Researcher: The target is DNA-directed RNA polymerase subunit Rpo4, from the TACK group.

Target sequence: MSEEVGRKILGKEPISIPELKEILDSLDIPDEELPPITIKVKEYINKFSKITPEKAKSLKRKLMELDGVDEEKAVQIINILPRSTEEIKEIFYEKVILGDLPDKILNILKEEKVI

Starting minibinder: GKPYYVLTITFIKLKNGKYKAYLMVYLVEAEELDFPFPDFSEYLGVEMTYEEFKEFIKEKFGIDIDLDEDDEEEDEYEVPMAPIELN

Here is the predicted structure of the unmutated complex.
């Protein structure tokens, strides 16, 4: 994929949308002085940030305690907030056998009241 | 390299052969990033056929994709947008 060359070469680390919102909101710069692209991103991610950054950080840690949930999957779950095991299985598309992992993930999301 | 936060539309190939788009954000190091920032809000979480996905990417990014030869090796297709340079 030619458009992804720079990202794959240099590696990448996922960050949840609520955490990005926290970072952008913490900039001590008036919106009028921010680069236009940064303003557009701030407005865009507000549509999708459904939980506090503190909840997102806590949820990421709890999800990663489960076998089979790495940081990429945990962040993806946080950004999506799936409401069914079927949606969770879609996130784990590359795995043939998940056992009770989707049920465990869904239970965590319900217990944390993010869905 | 310079650190950037990059919004990325991640398309996941579902087992039924359709694609579903999600928003991801990554911290990356790169020398220079300049990506378009089209509005994707209406397409997140929507299932699309491969042809709809291809047409969408061509319309929004001007990229002509061909995944048929690499379907088994590419379960995800990522399109970067909106790089935010950290100072």
């Amino acid at each position: 994929m030619s458009e992804e060359v720079g990202r794959k070469i240099l590696g990448k680390e996922p960050i949840s949308i609520p955490e990005l919102k926290e970072i952008l909101d913490s900039l001590d710069i008036p919106d009028e002085e921010l680069p236009p692209i940064t303003i557009k991103v701030k407005e865009y991610i507000n549509k999708f940030s459904k939980i506090t950054p503190e909840k997102a950080k806590s949820l990421k840690r709890k999800l990663m305690e489960l076998d089979g949930v790495d940081e990429e999957k945990a962040v993806q779950i946080i950004n999506i907030l799936p409401r069914s095991t079927e949606e969770i299985k879609e996130i784990f598309y590359e795995k043939v056998i998940l056992g009770d992992l989707p049920d465990k993930i869904l239970n965590i999301l319900k217990e944390e009241k993010v869905i | 390299g310079k650190p950037y936060y990059v919004l990325t539309i991640t398309f996941i190939k579902l087992k039924n052969g359709k694609y579903k788009a999600y928003l991801m954000v990554y911290l990356v190091e790169a020398e220079e990033l300049d990506f378009p920032f089209p509005d994707f809000s209406e397409y997140l979480g929507v299932e699309m056929t491969y042809e709809e996905f291809k047409e969408f990417i061509k319309e929004k990014f001007g990229i002509d994709i061909d995944l048929d030869e690499d379907d088994e090796e590419e379960d995800e297709y990522e399109v970067p947008m909106a790089p935010i340079e950290l100072n």

Modeller: Every structure and binding effect here is a computed prediction, not a measurement.

Researcher: What happens with V28->F, D39->E and I63->L in the binder?

Modeller: This mutant is predicted to bind far worse, and has no reliable placement on the target. Binder V28, in the second strand, originally rests against target K12, while loop residues D39 and I63 make little or no contact. Phenylalanine may be too bulky there, but the changes cannot be separated.

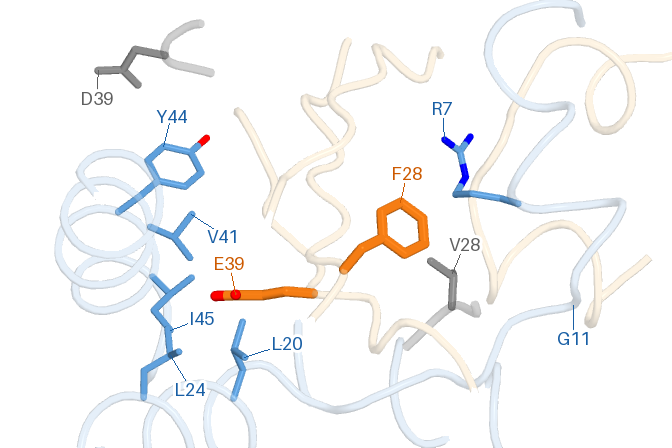
V28->F and D39->E laid onto the earlier pose near target R7, G11, V41 and Y44, with old side chains gray, new ones orange and target residues blue. Here and below, any dashes link polar atoms that lie close in one sampled model; the text counts only contacts that most of the models share.

Researcher: And L27->V with F37->Q?

Modeller: Predicted binding is far worse, with no dependable bound structure. Binder L27 pairs its backbone with target E13, and loop residue F37 covers target I37, K40, V41 and Y44. Polar glutamine is plausibly a poor cover for that largely hydrophobic helical surface.

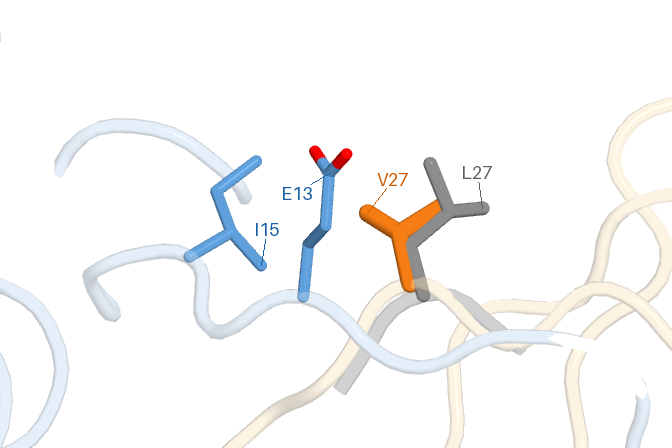
L27->V beside target E13 and I15.

Researcher: What about L14->R, L23->P and K60->H?

Modeller: They are predicted to make binding worse, and the binder shifts. Its R14 gains a salt bridge to target E90, though its K20 loses one, and position 60 stays out of contact. Proline at 23, in the second strand, keeps target I17 and Y44 but loses F48 and the backbone hydrogen bond to N79. Lacking an amide hydrogen, proline suits the middle of a strand poorly, so it is a likely cause.

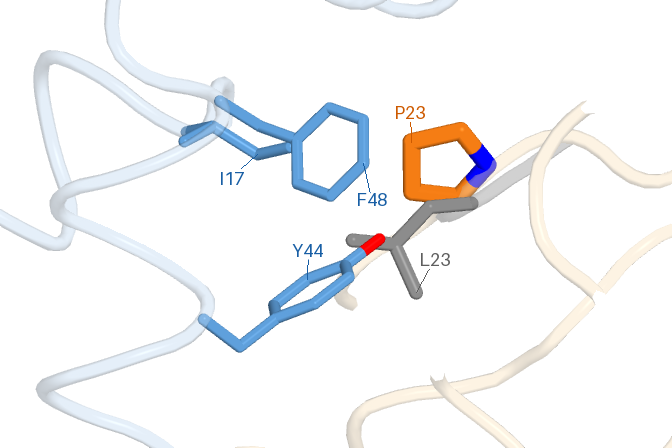
L23->P with target I17, Y44 and F48.

Researcher: How does L23->S with P80->A fare?

Modeller: Far worse binding is predicted. Serine hydrogen-bonds to target Y44 but gives up leucine's contacts with I17 and F48, while binder A80 only grazes target I9. A small polar group probably leaves this hydrophobic site underfilled.

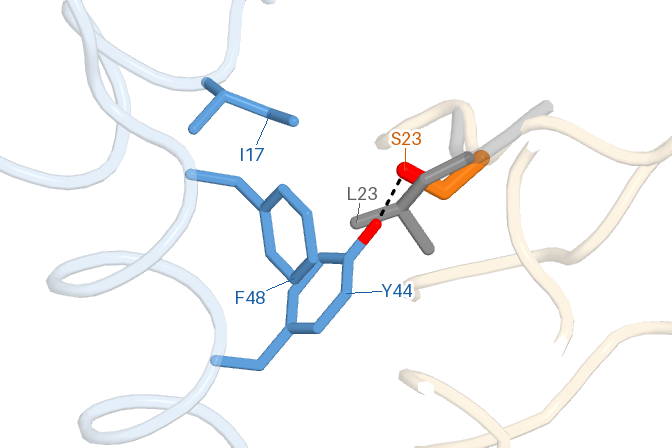
L23->S with target I17, Y44 and F48.

Researcher: Suppose the changes are V6->A and E74->Y.

Modeller: The mutant is predicted to bind worse. Neither binder position, in the first strand and a loop respectively, holds a lasting target contact before or after, so the contacts do not explain it.

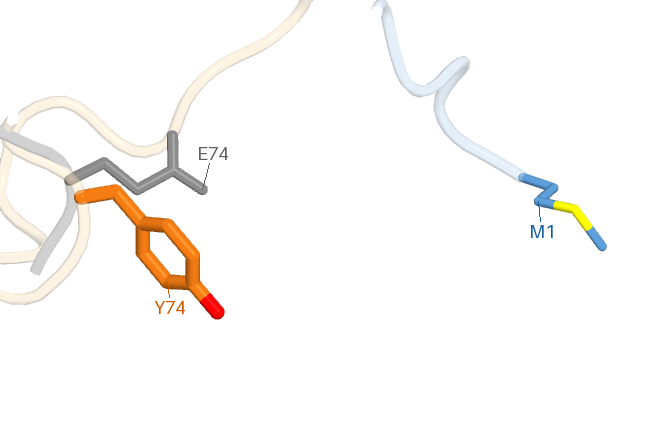
E74->Y and target M1.

Researcher: What do L7->K and E76->F do?

Modeller: They leave predicted binding far worse and the placement uncertain. Binder L7, in the first strand, lies against target V41 and Y44, where burying a charge could be costly. Phenylalanine also cannot make the hydrogen bond from binder E76, in the fourth strand, to target Y93.

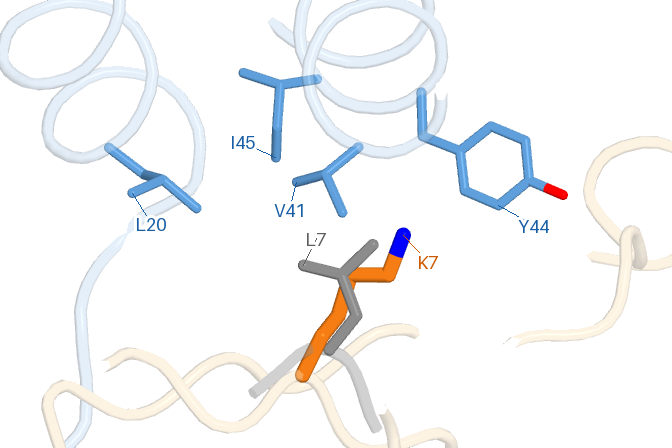
L7->K among target L20, V41, Y44 and I45.

Researcher: And I12->W with K15->M?

Modeller: This pair is predicted to bind far worse, without a trustworthy complex. Binder I12, in the first strand, touches target Y93, which loop residue K15 only brushes. Tryptophan may crowd that spot, though the lost charge could also matter.

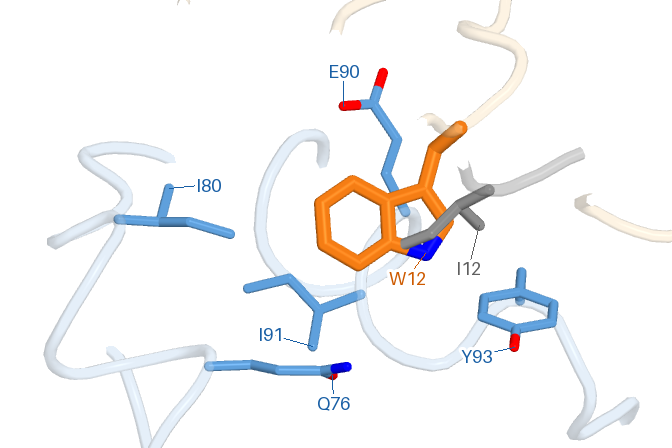
I12->W near target Q76, I80, E90, I91 and Y93.

Researcher: How about I12->P, L23->I and I84->Y?

Modeller: Binding is predicted to be far worse, and no clear arrangement emerges. Proline could disturb the first strand, isoleucine reshapes the contact with target I17, Y44 and F48, and tyrosine enlarges a loop residue nestled against target L24 and V41. Any of these could be responsible.

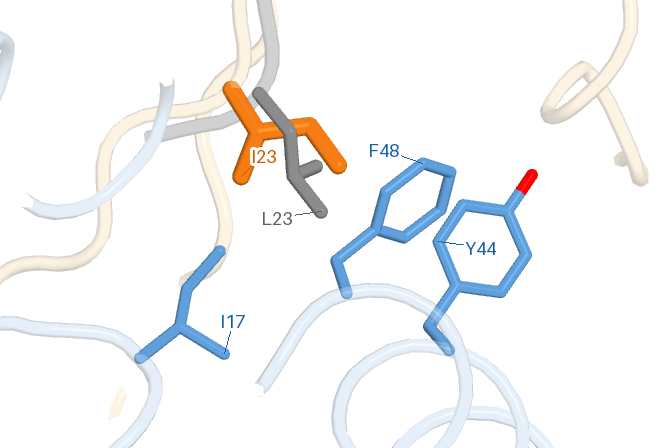
L23->I with target I17, Y44 and F48.

Researcher: What about L27->I and I84->L?

Modeller: The prediction is far worse binding, with no reliable docking. Both swaps just move a side-chain branch, one at the backbone pairing with target E13 and the other beside target L24 and V41. Shape may matter here, but the old contacts do not explain so large a drop.

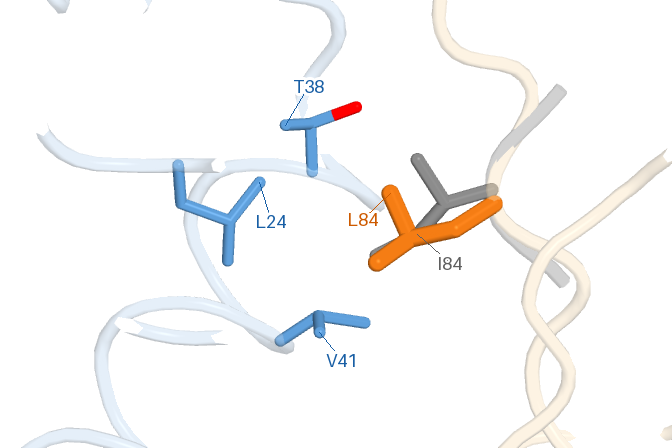
I84->L near target L24, T38 and V41.

Researcher: And L14->N with A30->T?

Modeller: Predicted binding is about the same, so the starting sequence remains the best design so far. Asparagine in the first strand touches target E90 as leucine does, suggesting that this position need not be hydrophobic. Binder position 30 makes no steady contact either way.

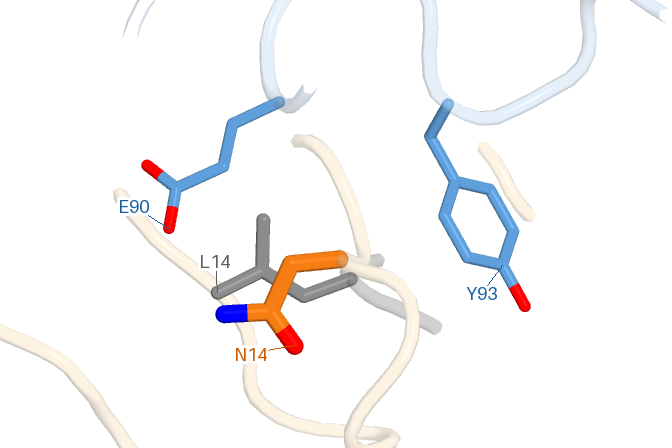
L14->N near target E90 and Y93.

Researcher: What comes of M24->Y and Y26->H?

Modeller: The mutant is predicted to bind far worse, and its position is unresolved. In the second strand, binder M24 meets target V75 and Q76, while Y26 lies across target K12, E13 and P14 and hydrogen-bonds to E72. A rigid ring may not fit at 24, and histidine may fall short of E72.

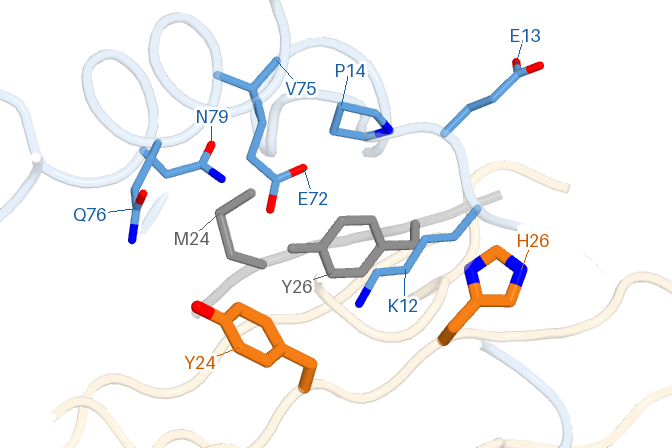
M24->Y and Y26->H laid onto the earlier pose near target K12, P14, E72, V75 and Q76.

Researcher: How about L7->P, L14->R and V25->A?

Modeller: This mutant is predicted to bind better and becomes the best design so far, so all three changes carry forward. Binder R14 adds a salt bridge to target E90, replacing the one from binder K20. Binder P7 keeps target V41 but loses Y44, and A25 keeps its backbone bond to target I15 while shedding side-chain contact with I15 and L20. Binder M24 now reaches target N79 and I80, perhaps because smaller residues let the sheet settle differently. Arginine also appears in an earlier, less favorable mutant, so it cannot take the credit alone.

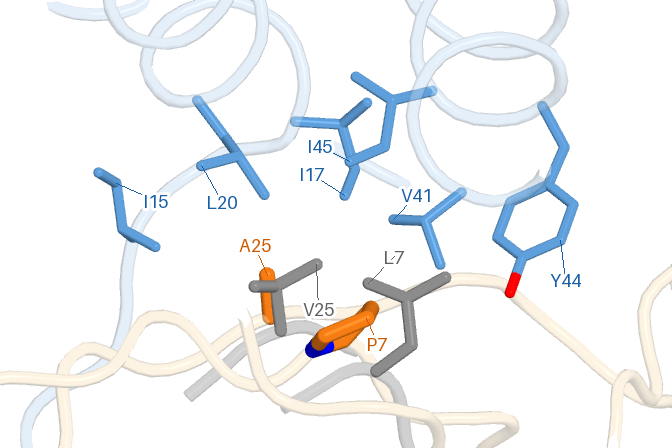
V25->A and L7->P among target I15, I17, L20, V41, Y44 and I45.

Researcher: From there, what do L23->M, M24->L and L27->A do?

Modeller: Predicted binding gets worse. Binder position 23 loses target F48, position 24 loses target I80, and alanine at 27 keeps only the backbone bond to target E13. Thinner hydrophobic coverage along the strand is a plausible reason.

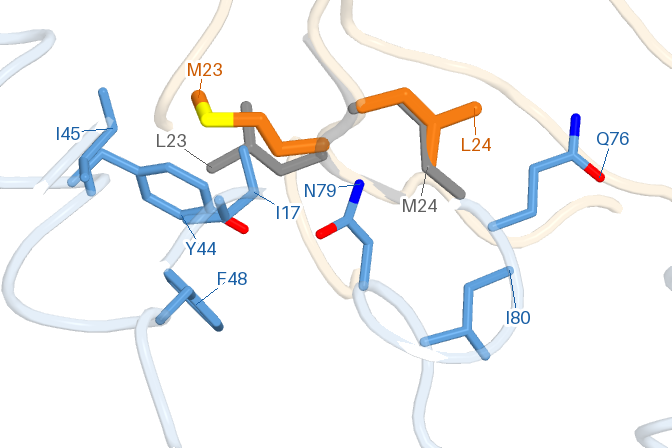
L23->M and M24->L near target I17, Y44, F48, Q76, N79 and I80.

Researcher: And M24->G, E76->Y and M81->I?

Modeller: These are predicted to bind worse than the best design so far. Glycine gives up methionine's hold on target Q76, N79 and I80, and may loosen the strand. Binder Y76 removes a like-charge pairing with target E72 but loses the hydrogen bond to Y93. Loop position 81 moves from target Y44 to I37 and V41.

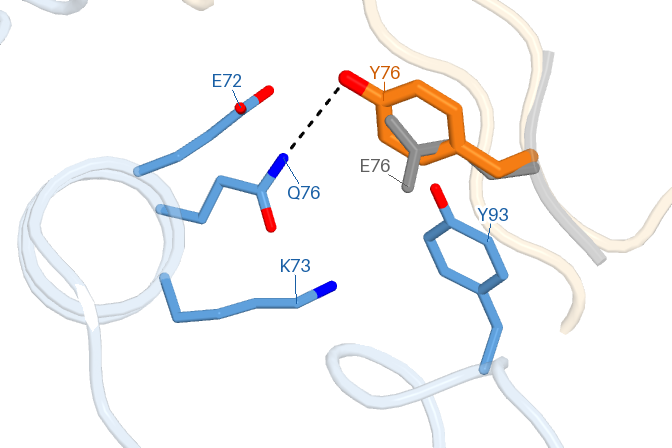
E76->Y near target E72, K73, Q76 and Y93.

Researcher: What about F35->W, D39->W and E76->M?

Modeller: They leave predicted binding essentially unchanged and are not kept. Binder W35 reaches target V5, and W39 trades a salt bridge with target K40 for broad contact with I37, K40, V41 and Y44. Binder M76 still touches target Y93 but makes no hydrogen bonds, and binder L23 loses target F48. Gains and losses may cancel.

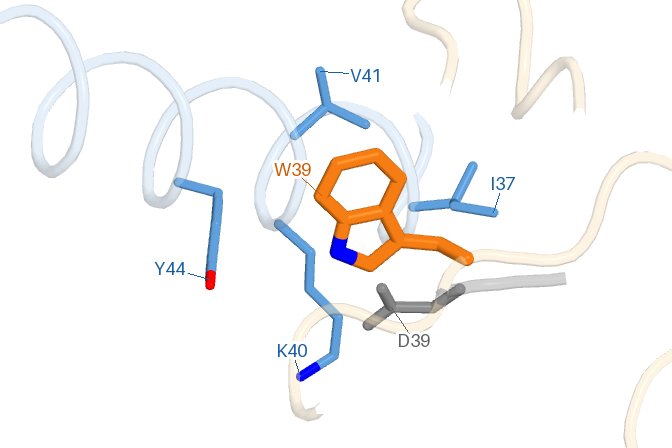
D39->W against target I37, K40, V41 and Y44.

Researcher: How do Y22->Q, V28->I and E76->I fare?

Modeller: Far worse binding is predicted. Binder Q22, in the second strand, still touches target I80, I28 adds target K12 to its contact with I9, and I76 loses the hydrogen bonds to target Q76 and Y93. Binder M24 also slips off target N79 and I80, so the tyrosine may help support its neighbors.

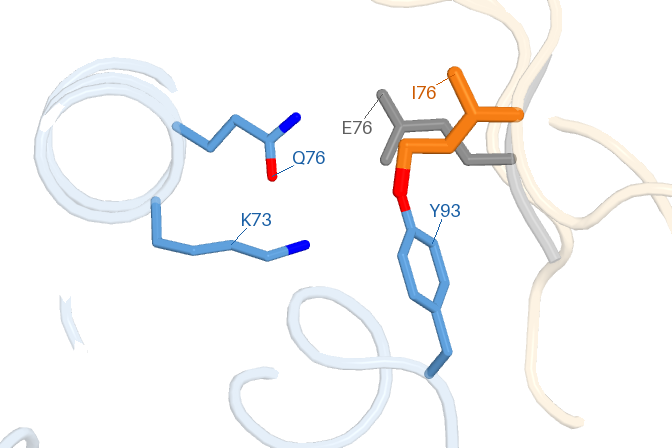
E76->I near target K73, Q76 and Y93.

Researcher: And L27->K with L44->I?

Modeller: The pair is predicted to bind better, and both changes join the best design so far. Binder K27 keeps the backbone bond to target E13, and loop residue I44 keeps target F48. Elsewhere, binder P7 gains target Y44, and binder D34 forms a salt bridge with target K8. Lysine may suit the acidic E13, but no salt bridge appears there, and neither change is isolated.

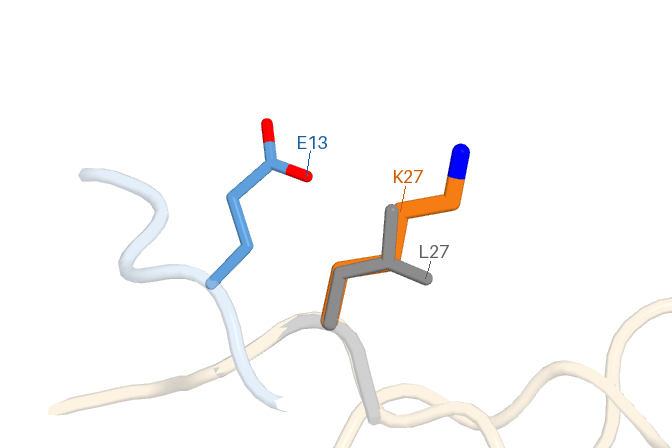
L27->K beside target E13.

Researcher: What about Y22->T and E73->D?

Modeller: That mutant is predicted to bind far worse. Threonine still touches target I80, and binder loop position 73 stays out of contact. Binder M24 loses target N79, as it does with glutamine at 22, and binder P7 loses target Y44. This again suggests a supporting role for the aromatic ring.

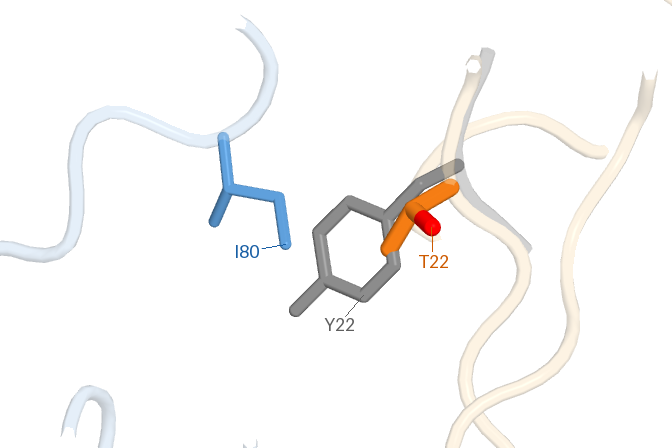
Y22->T beside target I80.

Researcher: Which design is best overall?

Modeller: The one carrying L7->P, L14->R, V25->A, L27->K and L44->I. It is predicted to bind far better than the start, with a confidently modelled interface.

Final sequence: GKPYYVPTITFIKRKNGKYKAYLMAYKVEAEELDFPFPDFSEYIGVEMTYEEFKEFIKEKFGIDIDLDEDDEEEDEYEVPMAPIELN

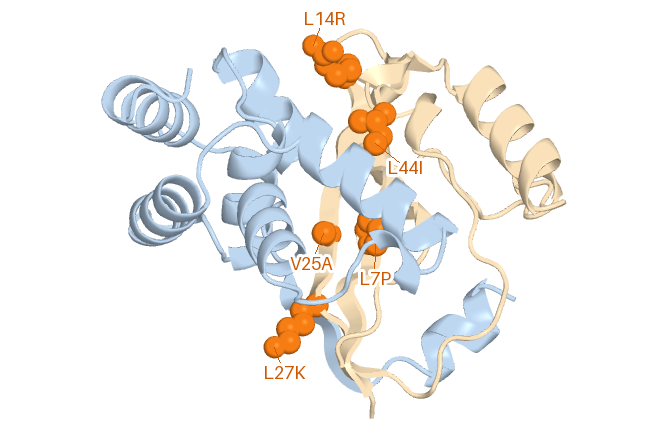
The final complex, with the target pale blue, the binder pale orange and changed side chains as orange spheres.

Researcher: What does this target want from a binder?

Modeller: The predictions favor a strand that pairs with the target's backbone, through binder A25, K27, E29 and E31, along target K8 to I15. Around it they favor well-fitted hydrophobic side chains: L23 against target I17, Y44 and F48, M24 against Q76, N79 and I80, Y22 at I80, Y26 over K12 to P14, and I84 at L24 and V41. Small residues are accommodated at binder positions 7 and 25, and positive ones at 14 and 15 complement target E86, E87 and E90.

They disfavor replacing binder L23, M24 or Y22, putting a charge at 7 or a polar residue at 37, and using valine or isoleucine at 27. Since changes always come in groups, each of these preferences is an inference.